# Editing an antibody against an ArsR-type helix-turn-helix protein

Our target was an HTH arsR-type domain-containing protein from Methanocorpusculaceae, possibly just one domain of it.

Target sequence: MTEQIFKALGDATRLRIVALLMQRELCVCEVMDCLDLSQPNASRHLTILKNAGVLSGRKQAQWAYYKISETFPEELYQYLSKTAPEIPGYAAAIERLHNSTAAEKCGCTHEEKKS

Starting antibody Fv, with each chain numbered sequentially: VH: EVQLVESGGGLVQPGGSLRLSCAASGFTSSTSESHWVRQAPGKGLEWVASINRGSGSTYYADSVKGRFTISADTSKNTAYLQMNSLRAEDTAVYYCARGDVINPFLMHYWGQGTLVTVSS VL: DIQMTQSPSSLSASVGDRVTITCRASQSISYTLAWYQQKPGKAPKLLIYSSSLLQSGVPSRFSGSRSGTDFTLTISSLQPEDFATYYCQQTNSSPRTFGQGTKVEIK

Backbone model:
């Protein structure tokens, strides 16, 4: 529902999360590290975004992974992609993501697993 | 002005080794990944390896795992691909590529390529 | 691994034609698909990222779209400099697979 999407995106932290996830799929540990969030706080924001249809999630072992949902409206995705560099804290969050070792520390992996 | 220049290609026998270098200039940030992509003669593009220049994390295609090692020297703005136990199917033009500040994980900039020929 | 299947493998077209190239992902990759142009003897050049966003300096006759796991590159009015091979690439996860390419040739 369009109203739910706008309510979910009406938060500075959630906009930063979405901007990070436009780069690639991330696990909760990476979101925490990039934005200096506690696990409960990061999980709350990710759940709000998922329930609004902005993100889709999956679990692998004990870890949750998130990406921009295929059902997220394309026109909104394009708008947010163009405006993401203007979000306060965007450059810092991208730099932290580039330097992050959180995935290795937590044990979450980004390679497709054979099973 | 961003520029990537590969070097180190050449002719080598199966089982041999080569080290490729990718010298970068004109980058204002270290927040992009370095990538190696190869193209066999008359074939398509194949991703080979990537290194996150900040964290040092490395990623490899299954076809090269255990034989190739990607590395970077941030002080020289250079990335390397050490290729060991080379096989005929490794014959290709090897490109290096990097992202930009906004999308550091994509391949915005490419070198002109260096040819590696593995022939008995 | 996520397979990227491009079609057609090649096509012939005339200057001014509308050209459409498709790429299908074997599983969900969200929006994280890039398109590259490669001319003979040259390195690839990024055209489109995030499915539909034009890279700086790319002419507006190029466009990208997405429907589920089906991705399309469109050239609205083919120009002489557009005869090249085009590749898609997913960047959602490792390995960051390319499609096999589509060669656009002069008719």
């Amino acid at each position: 529902m369009t109203e739910q999407i706008f309510k979910a995106l009406g938060d500075a932290t959630r906009l930063r999360i979405v901007a990070l996830l436009m780069q690639r799929e991330l696990c909760v540990c990476e979101v925490m590290d990039c934005l200096d969030l506690s696990q409960p706080n990061a999980s709350r924001h990710l759940t709000i975004l998922k329930n609004a249809g902005v993100l889709s999630g999956r679990k692998q072992a004990q870890w949750a992974y998130y990406k921009i949902s295929e059902t997220f409206p394309e026109e909104l995705y394009q708008y947010l992609s163009k405006t993401a560099p203007e979000i306060p804290g965007y450059a810092a969050a991208i730099e932290r993501l580039h330097n992050s070792t959180a995935a290795e520390k937590c044990g979450c992996t980004h390679e497709e697993k054979k099973s | 002005e961003v520029q990537l220049v590969e070097s180190g290609g050449g002719l080598v026998q199966p089982g041999g080794s080569l080290r490729l270098s990718c010298a970068a200039s004109g980058f204002t940030s270290s927040t992009s990944e370095s990538h190696w992509v190869r193209q066999a003669p008359g074939k398509g593009l194949e991703w080979v390896a990537s290194i996150n220049r900040g964290s040092g994390s490395t990623y490899y295609a299954d076809s090269v795992k255990g034989r190739f090692t990607i590395s970077a020297d941030t002080s020289k703005n250079t990335a390397y691909l050490q290729m060991n136990s080379l096989r005929a199917e490794d014959t290709a033009v090897y490109y290096c590529a990097r992202g930009d500040v906004i999308n550091p994980f994509l391949m915005h900039y490419w070198g002109q390529g260096t040819l590696v020929t593995v022939s008995s | 691994d996520i397979q990227m299947t491009q079609s057609p493998s090649s096509l012939s077209a005339s200057v001014g034609d509308r050209v459409t190239i498709t790429c299908r992902a074997s599983q969900s990759i969200s929006y994280t698909l890039a398109w590259y142009q490669q001319k003979p003897g040259k390195a690839p050049k990024l055209l489109i990222y995030s499915s539909s966003l034009l890279q700086s300096g790319v002419p507006s006759r190029f466009s990208g779209s997405r429907s589920g796991t089906d991705f399309t590159l469109t050239i609205s009015s083919l120009q002489p400099e557009d005869f090249a091979t085009y590749y898609c690439q997913q960047t959602n996860s490792s390995p960051r697979t390319f499609g096999q390419g589509t060669k656009v040739e002069i008719k």

Every structure and every change in binding you will hear about was predicted by computation, and none was measured.

## 1. H:Asn52, L:Ser28 and L:Leu53

Let's begin with leucine in place of H:Asn52, tyrosine in place of L:Ser28 and serine in place of L:Leu53. (H: and L: mark the heavy and light chains; target residues have no prefix.) This variant ranked worse than the starting design, which remained our baseline, the best design so far.

H:Asn52, in CDR-H2, had hydrogen-bonded to the backbone of His98. L:Ser28, in CDR-L1, had bonded to Lys67 and Glu70, and L:Leu53, in CDR-L2, had rested against Gln78 and Ser81. Leucine's side chain cannot hydrogen-bond, and serine covers little surface, so there were plausible costs. But the variant could not be placed reliably on the target, and we cannot single out a cause.

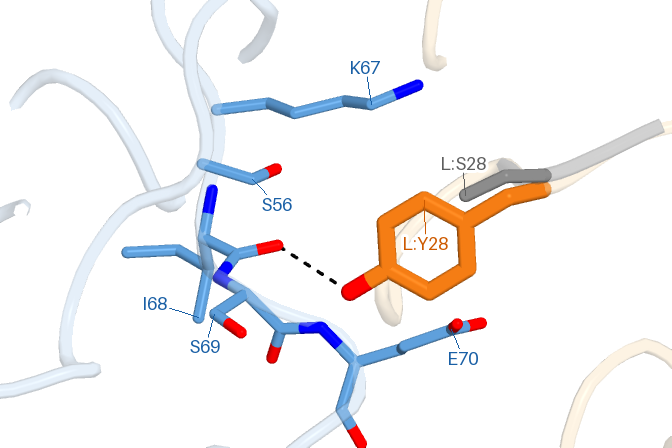
Tyrosine in place of L:Ser28, near Lys67, Ile68 and Glu70, with the old side chain gray, the new one orange and target residues blue. Each close-up shows one of several predicted models, with close polar atoms joined by dashes; only those that persist from model to model count as bonds in the text.

## 2. H:Asn52 and L:Thr91

Next came serine in place of H:Asn52 and aspartate in place of L:Thr91. The predicted ranking was essentially unchanged, and the baseline stayed.

Serine kept the hydrogen bond to the His98 backbone, though it lost asparagine's snug fit against that residue. A small polar group therefore seemed sufficient here. In CDR-L3, threonine had only grazed Arg24, and aspartate found no lasting partner. Notice that putting a negative charge near an arginine did not guarantee a salt bridge.

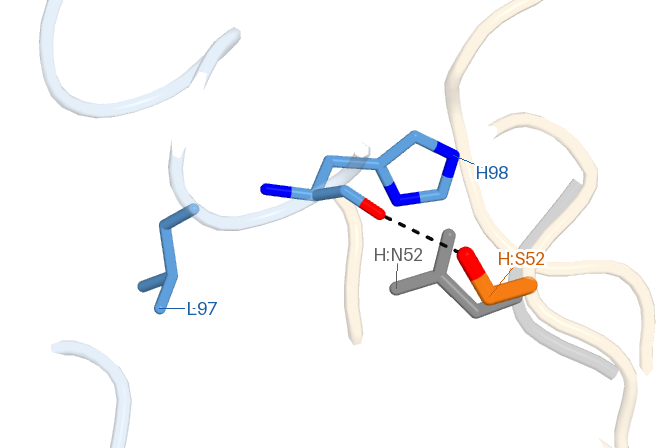
Serine in place of H:Asn52, shown with Leu97 and His98.

## 3. H:Ser32

With proline in place of H:Ser32, the design came out level in the prediction, so the edit was not kept.

Serine, in CDR-H1, had hardly reached His98, whereas the proline ring settled against it. Meanwhile, neighboring H:Thr31 lost both its backbone hydrogen bond and its close contact with that same histidine. The gain and the loss may simply have cancelled, which is a good reason to look beyond the edited residue.

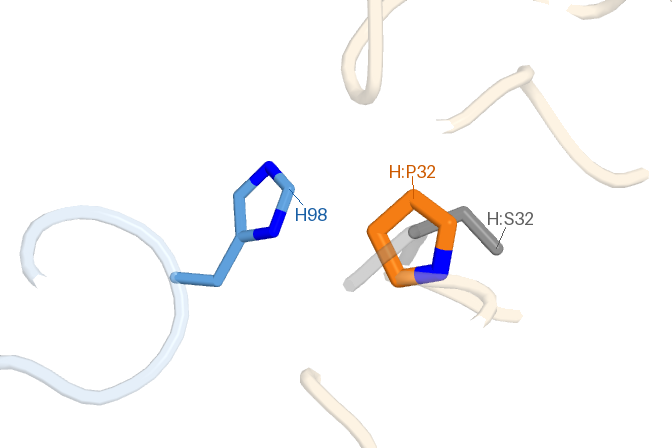
Proline in place of H:Ser32, beside His98.

## 4. H:Phe105 and L:Ser30

This trial combined leucine in place of H:Phe105 with glutamine in place of L:Ser30. The calculation strongly disfavored the pair, and both were dropped.

H:Phe105, in CDR-H3, had laid its ring against Gln23 and Leu97. L:Ser30 had nestled beside Lys67 and hydrogen-bonded to the backbone of Ile68, on a target strand. Leucine lacks the broad aromatic face, and glutamine holds its polar group farther out than serine does. Either could have mattered, but no dependable binding arrangement emerged to tell us.

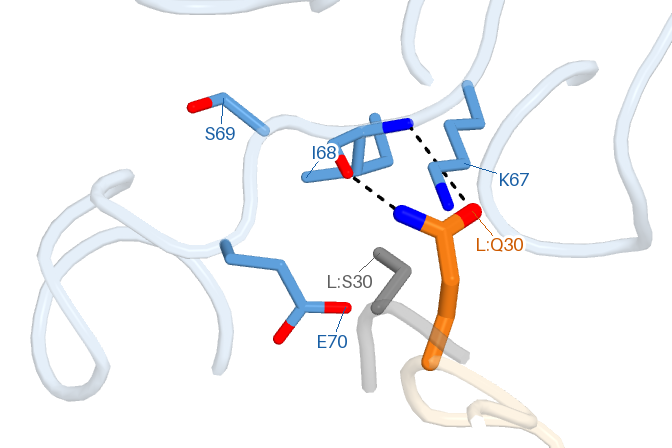
Glutamine in place of L:Ser30, shown with Lys67, Ile68, Ser69 and Glu70.

## 5. H:Ile102 and L:Ser30

Then we had histidine in place of H:Ile102 and phenylalanine in place of L:Ser30. Together they were expected to reduce affinity, and the baseline held.

H:Ile102, in CDR-H3, had bonded to Gln23 through its backbone, something histidine could in principle also do. Phenylalanine, however, brought a bulky ring with no hydroxyl to a position that had bonded to Ile68. That makes it a reasonable suspect, although the edits came together and the modelled complex was too uncertain to inspect.

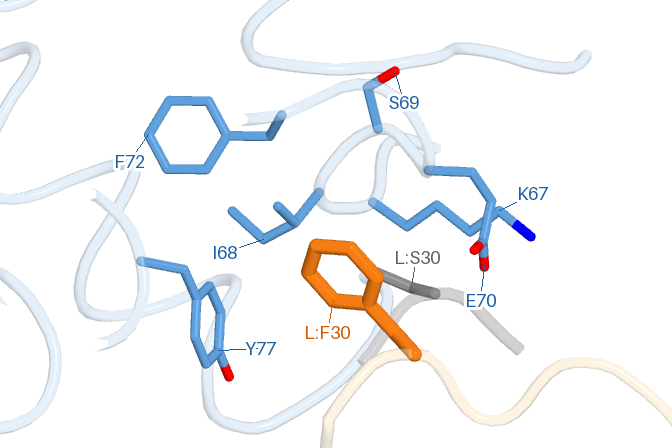
Phenylalanine in place of L:Ser30, shown with Lys67, Ile68, Glu70 and Tyr77.

## 6. L:Asn92

Now consider leucine in place of L:Asn92. It came out ahead in the prediction and became the new baseline.

Asparagine, in CDR-L3, had made only glancing contact with Arg24, Glu25 and Lys67. Leucine fitted against Glu25 and Lys67, and its backbone hydrogen-bonded to the backbone of Glu25. Why would a hydrophobic residue suit charged neighbors? Glutamate and lysine both have hydrocarbon stems, and leucine probably covered these. Elsewhere, H:Phe105 gained contact with Arg24, and L:Leu53 with Lys82. Because this edit came alone, we can give it the credit.

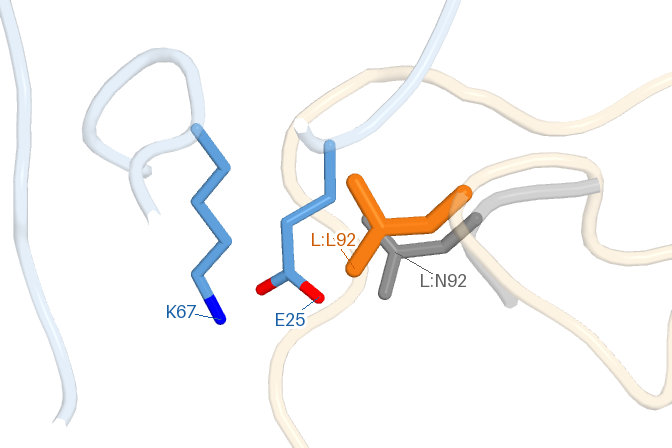
Leucine in place of L:Asn92, alongside Glu25 and Lys67.

## 7. H:Gly54 and H:Asn103

Threonine in place of H:Gly54, together with serine in place of H:Asn103, ranked worse. Neither was carried forward.

In CDR-H2, glycine had merely brushed His98 and Asn99, while threonine lay against Asn99 and hydrogen-bonded to it. In CDR-H3, though, the shorter serine gave up asparagine's hydrogen bond to Gln23. The salt bridge from framework residue H:Lys65 to Glu111 also disappeared. The losses may have outweighed the new bond, or the loop may have needed glycine's flexibility.

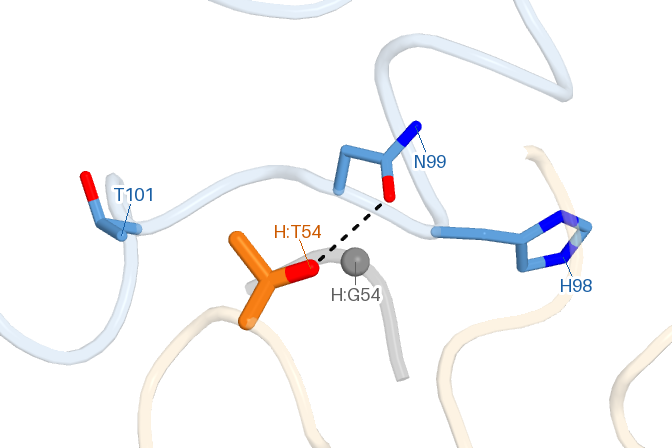
Threonine in place of H:Gly54, shown with His98, Asn99 and Thr101.

## 8. H:Pro104 and L:Thr32

The next edits were isoleucine in place of H:Pro104 and asparagine in place of L:Thr32. The calculation favored them, and both joined the baseline.

Proline, in CDR-H3, had touched Ile94. Isoleucine spread across Ile94, Leu97 and His98 on a target helix, and made a backbone hydrogen bond to Gln23. Remember that proline has no backbone NH, so replacing it frees a potential donor. H:Asn103 switched its bond to the Gln23 backbone, and the H:Gly54 backbone bonded to His98. The links from H:Lys65 to Glu111 and from H:Ile102 to Tyr90 were lost.

In CDR-L1, asparagine stayed on the fringe of Met22 and Gln23, as threonine had, and also skimmed Arg24. The contacts point toward isoleucine as the main contributor, but it was never tested alone.

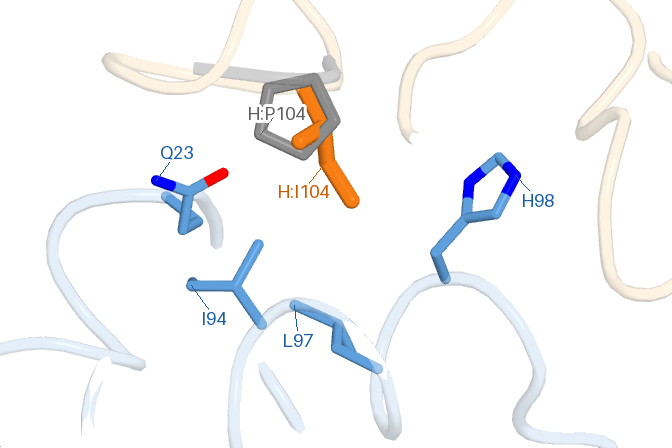
Isoleucine in place of H:Pro104, shown with Gln23, Ile94, Leu97 and His98.

## 9. H:Ser57 and H:Phe105

Here we had threonine in place of H:Ser57 and tyrosine in place of H:Phe105. Predicted affinity was about the same, and the baseline was retained.

Tyrosine covered Gln23, Arg24 and Leu97 just as phenylalanine had, so the ring seemed to do the work while the hydroxyl found no partner. Serine, in CDR-H2, had no consistent contact in this baseline, and threonine only just reached Glu104. A new backbone bond between L:Ser94 and His110 brought no evident net benefit.

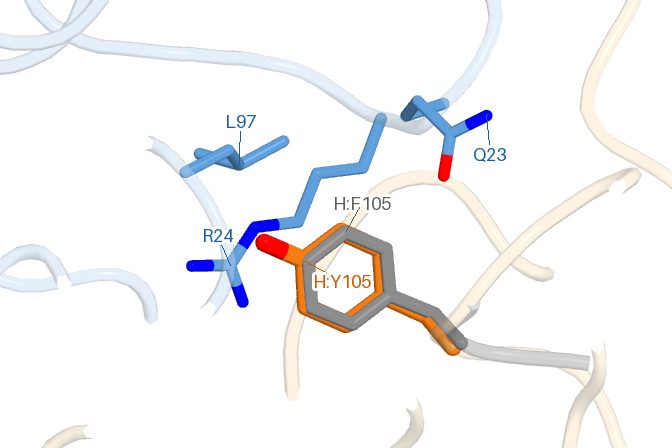
Tyrosine in place of H:Phe105, shown with Gln23, Arg24 and Leu97.

## 10. H:Thr31, H:Ile102 and L:Ser93

This trial brought valine in place of H:Thr31, glutamate in place of H:Ile102 and arginine in place of L:Ser93. The combination was expected to enhance affinity, and all three edits entered the baseline.

Valine gave up threonine's hydrogen bond to Glu95, but lay against both Glu95 and His98. Glutamate preserved the backbone bond to Gln23, which needs no particular side chain. In CDR-L3, where serine had had no stable partner, arginine formed a salt bridge with Glu25. It also leaned against Arg58, bringing like charges close, and H:Ile104 lost contact with Leu97. The salt bridge is an attractive explanation, but the credit belongs to the set.

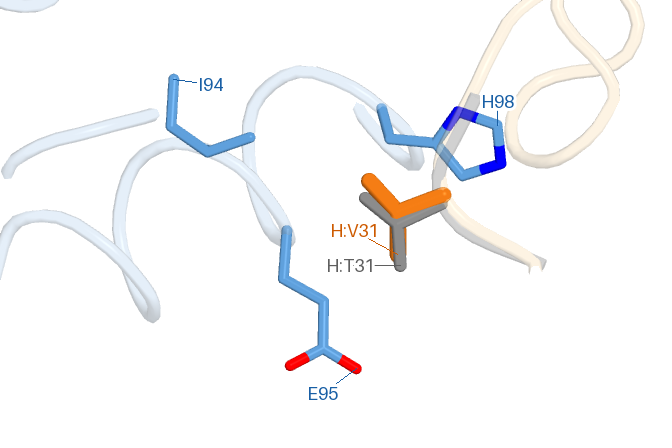
Valine in place of H:Thr31, shown with Ile94, Glu95 and His98.

## 11. L:Ser30 and L:Pro95

With asparagine in place of both L:Ser30 and L:Pro95, the design fell far behind in the prediction and was discarded.

L:Asn30 kept the bond to the Ile68 backbone, but sat against Ile68 and Glu70 instead of Lys67. Around it, L:Tyr31 lost contact with Ile68, L:Ser50 lost its hydrogen bond to Tyr77, and framework residue L:Arg66 no longer lay against Glu70. The larger side chain may have disturbed its neighbors. Alternatively, although proline had scarcely met Glu112 and its replacement made no steady contact, its rigid ring may have held CDR-L3 in shape.

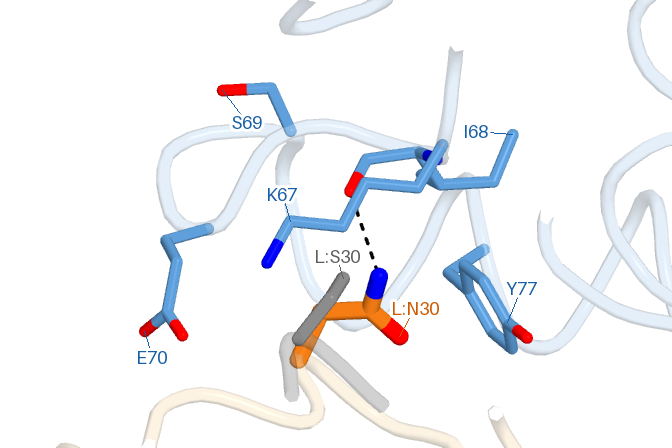
Asparagine in place of L:Ser30, shown with Lys67, Ile68, Glu70 and Tyr77.

## 12. L:Ser28

Alanine in place of L:Ser28 ranked about the same as the baseline and was not adopted.

Removing the hydroxyl removed a hydrogen bond to Glu70, though alanine still touched that residue. Glu70 then found other partners: the backbone of L:Ser30, and L:Arg66, which traded its close packing for a salt bridge. The serine's bond was apparently replaceable.

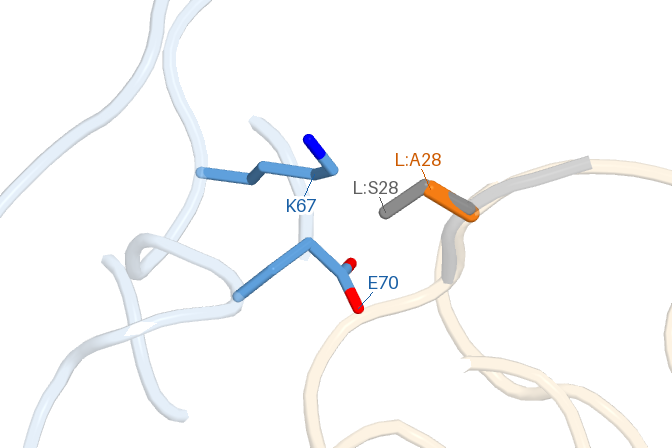
Alanine in place of L:Ser28, near Lys67 and Glu70.

## 13. H:Val31, H:Glu102 and H:Asn103

Next were serine in place of H:Val31, tyrosine in place of H:Glu102 and threonine in place of H:Asn103. The calculation disfavored this set, leaving the baseline as it was.

Much of it looked promising. Serine hydrogen-bonded to Glu95 and, through its backbone, to His98. Tyrosine kept the backbone bond to Gln23 and reached Pro85 and Tyr90, while H:Asp62 gained a salt bridge to Lys114. But threonine lost asparagine's close fit and hydrogen bond with Gln23. As in trial 7, added contacts accompanied a weaker hold on Gln23, suggesting that this hold mattered more.

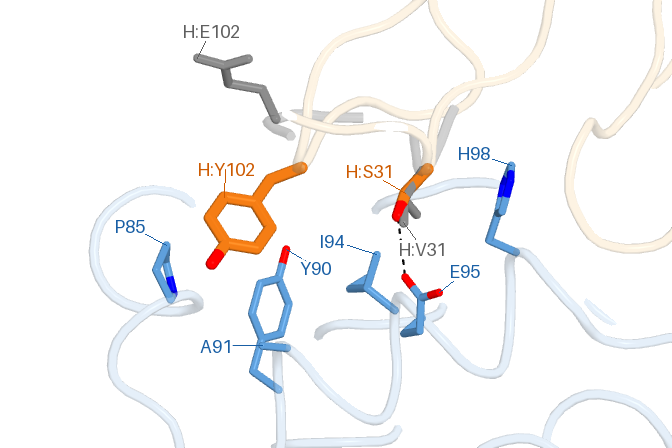
Tyrosine in place of H:Glu102 and serine in place of H:Val31, shown with Pro85, Tyr90, Glu95 and His98.

## 14. L:Tyr31

Glutamine in place of L:Tyr31 was expected to reduce affinity sharply, and it was rejected.

This CDR-L1 tyrosine had fitted against Ile68, Glu74 and Tyr77 while hydrogen-bonding to the backbones of Phe72 and Glu74. Glutamine kept none of that. The whole antibody shifted, leaving the new residue in faint contact with Arg58 and Gln60. H:Val31 came away from Glu95, L:Ser30 left Lys67, and L:Ser50 lost its bond to Tyr77. Such widespread effects from one edit suggest that the tyrosine anchored the complex.

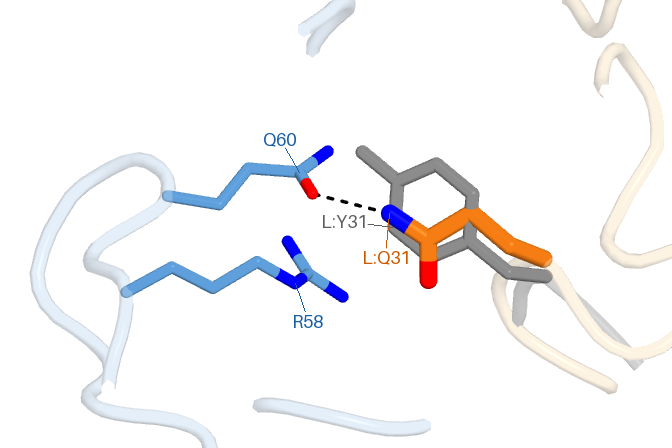
Glutamine in place of L:Tyr31, near Arg58 and Gln60, with the old binder overlaid on the new pose.

## 15. H:Asn103 and L:Leu53

Serine in place of H:Asn103, paired with glutamate in place of L:Leu53, ranked far worse. The baseline stood.

Asparagine had been holding Gln23, and leucine had rested on Gln78. Serine may again have been too short, and glutamate put a charge where a nonpolar side chain had covered the target's helix. With no trustworthy structure for the variant, both explanations remain inferences.

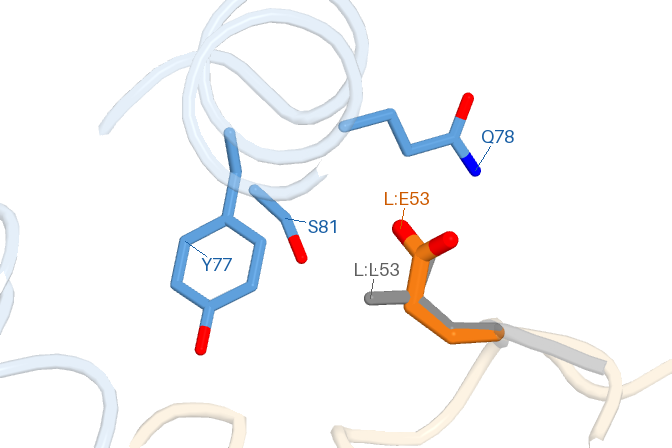
Glutamate in place of L:Leu53, shown with Tyr77, Gln78 and Ser81, with the variant overlaid on the earlier design's pose.

## What this target wants

The best design overall came from trial 10. It ranked far better than the start and had a confidently predicted interface. Its edits gave it H:Val31, H:Glu102, H:Ile104, L:Asn32, L:Leu92 and L:Arg93.

Final sequence: VH: EVQLVESGGGLVQPGGSLRLSCAASGFTSSVSESHWVRQAPGKGLEWVASINRGSGSTYYADSVKGRFTISADTSKNTAYLQMNSLRAEDTAVYYCARGDVENIFLMHYWGQGTLVTVSS VL: DIQMTQSPSSLSASVGDRVTITCRASQSISYNLAWYQQKPGKAPKLLIYSSSLLQSGVPSRFSGSRSGTDFTLTISSLQPEDFATYYCQQTLRSPRTFGQGTKVEIK

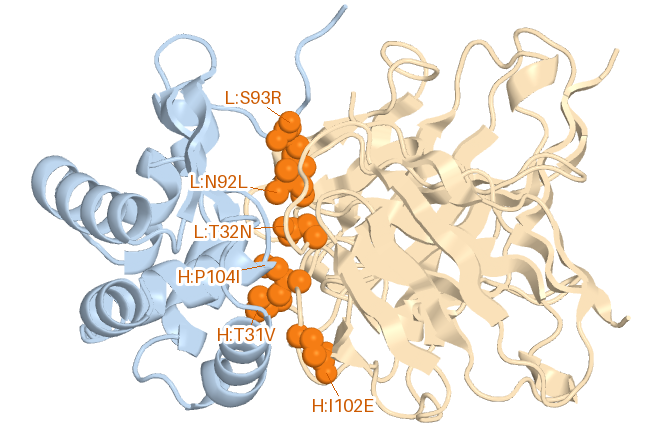
The whole final complex, with the target pale blue, the binder pale orange and the side chains that differ from the start as orange spheres.

So what should you take away? On the light chain, the predictions favor L:Tyr31, with its ring against Ile68 and Tyr77 and its hydrogen bonds to the target backbone. They also favor nonpolar L:Leu92 against Glu25 and Lys67. Those are the clearest lessons, because each rests on a single edit. A positive L:Arg93 beside Glu25 was favored as part of a group.

On the heavy chain, the predictions favor a CDR-H3 that holds Gln23 and covers Ile94, Leu97 and His98: asparagine at H:103, hydrophobic isoleucine at H:104 and an aromatic ring at H:105. A small hydrogen-bonding side chain at H:52 suited the His98 backbone.

Above all, the predictions argue against giving up L:Tyr31. They also caution against enlarging L:Ser30, shortening H:Asn103 or making L:Leu53 polar, although those edits always came with others. Extra contacts were generally not favored when they came at the expense of the hold on Gln23 or the fit around Ile68.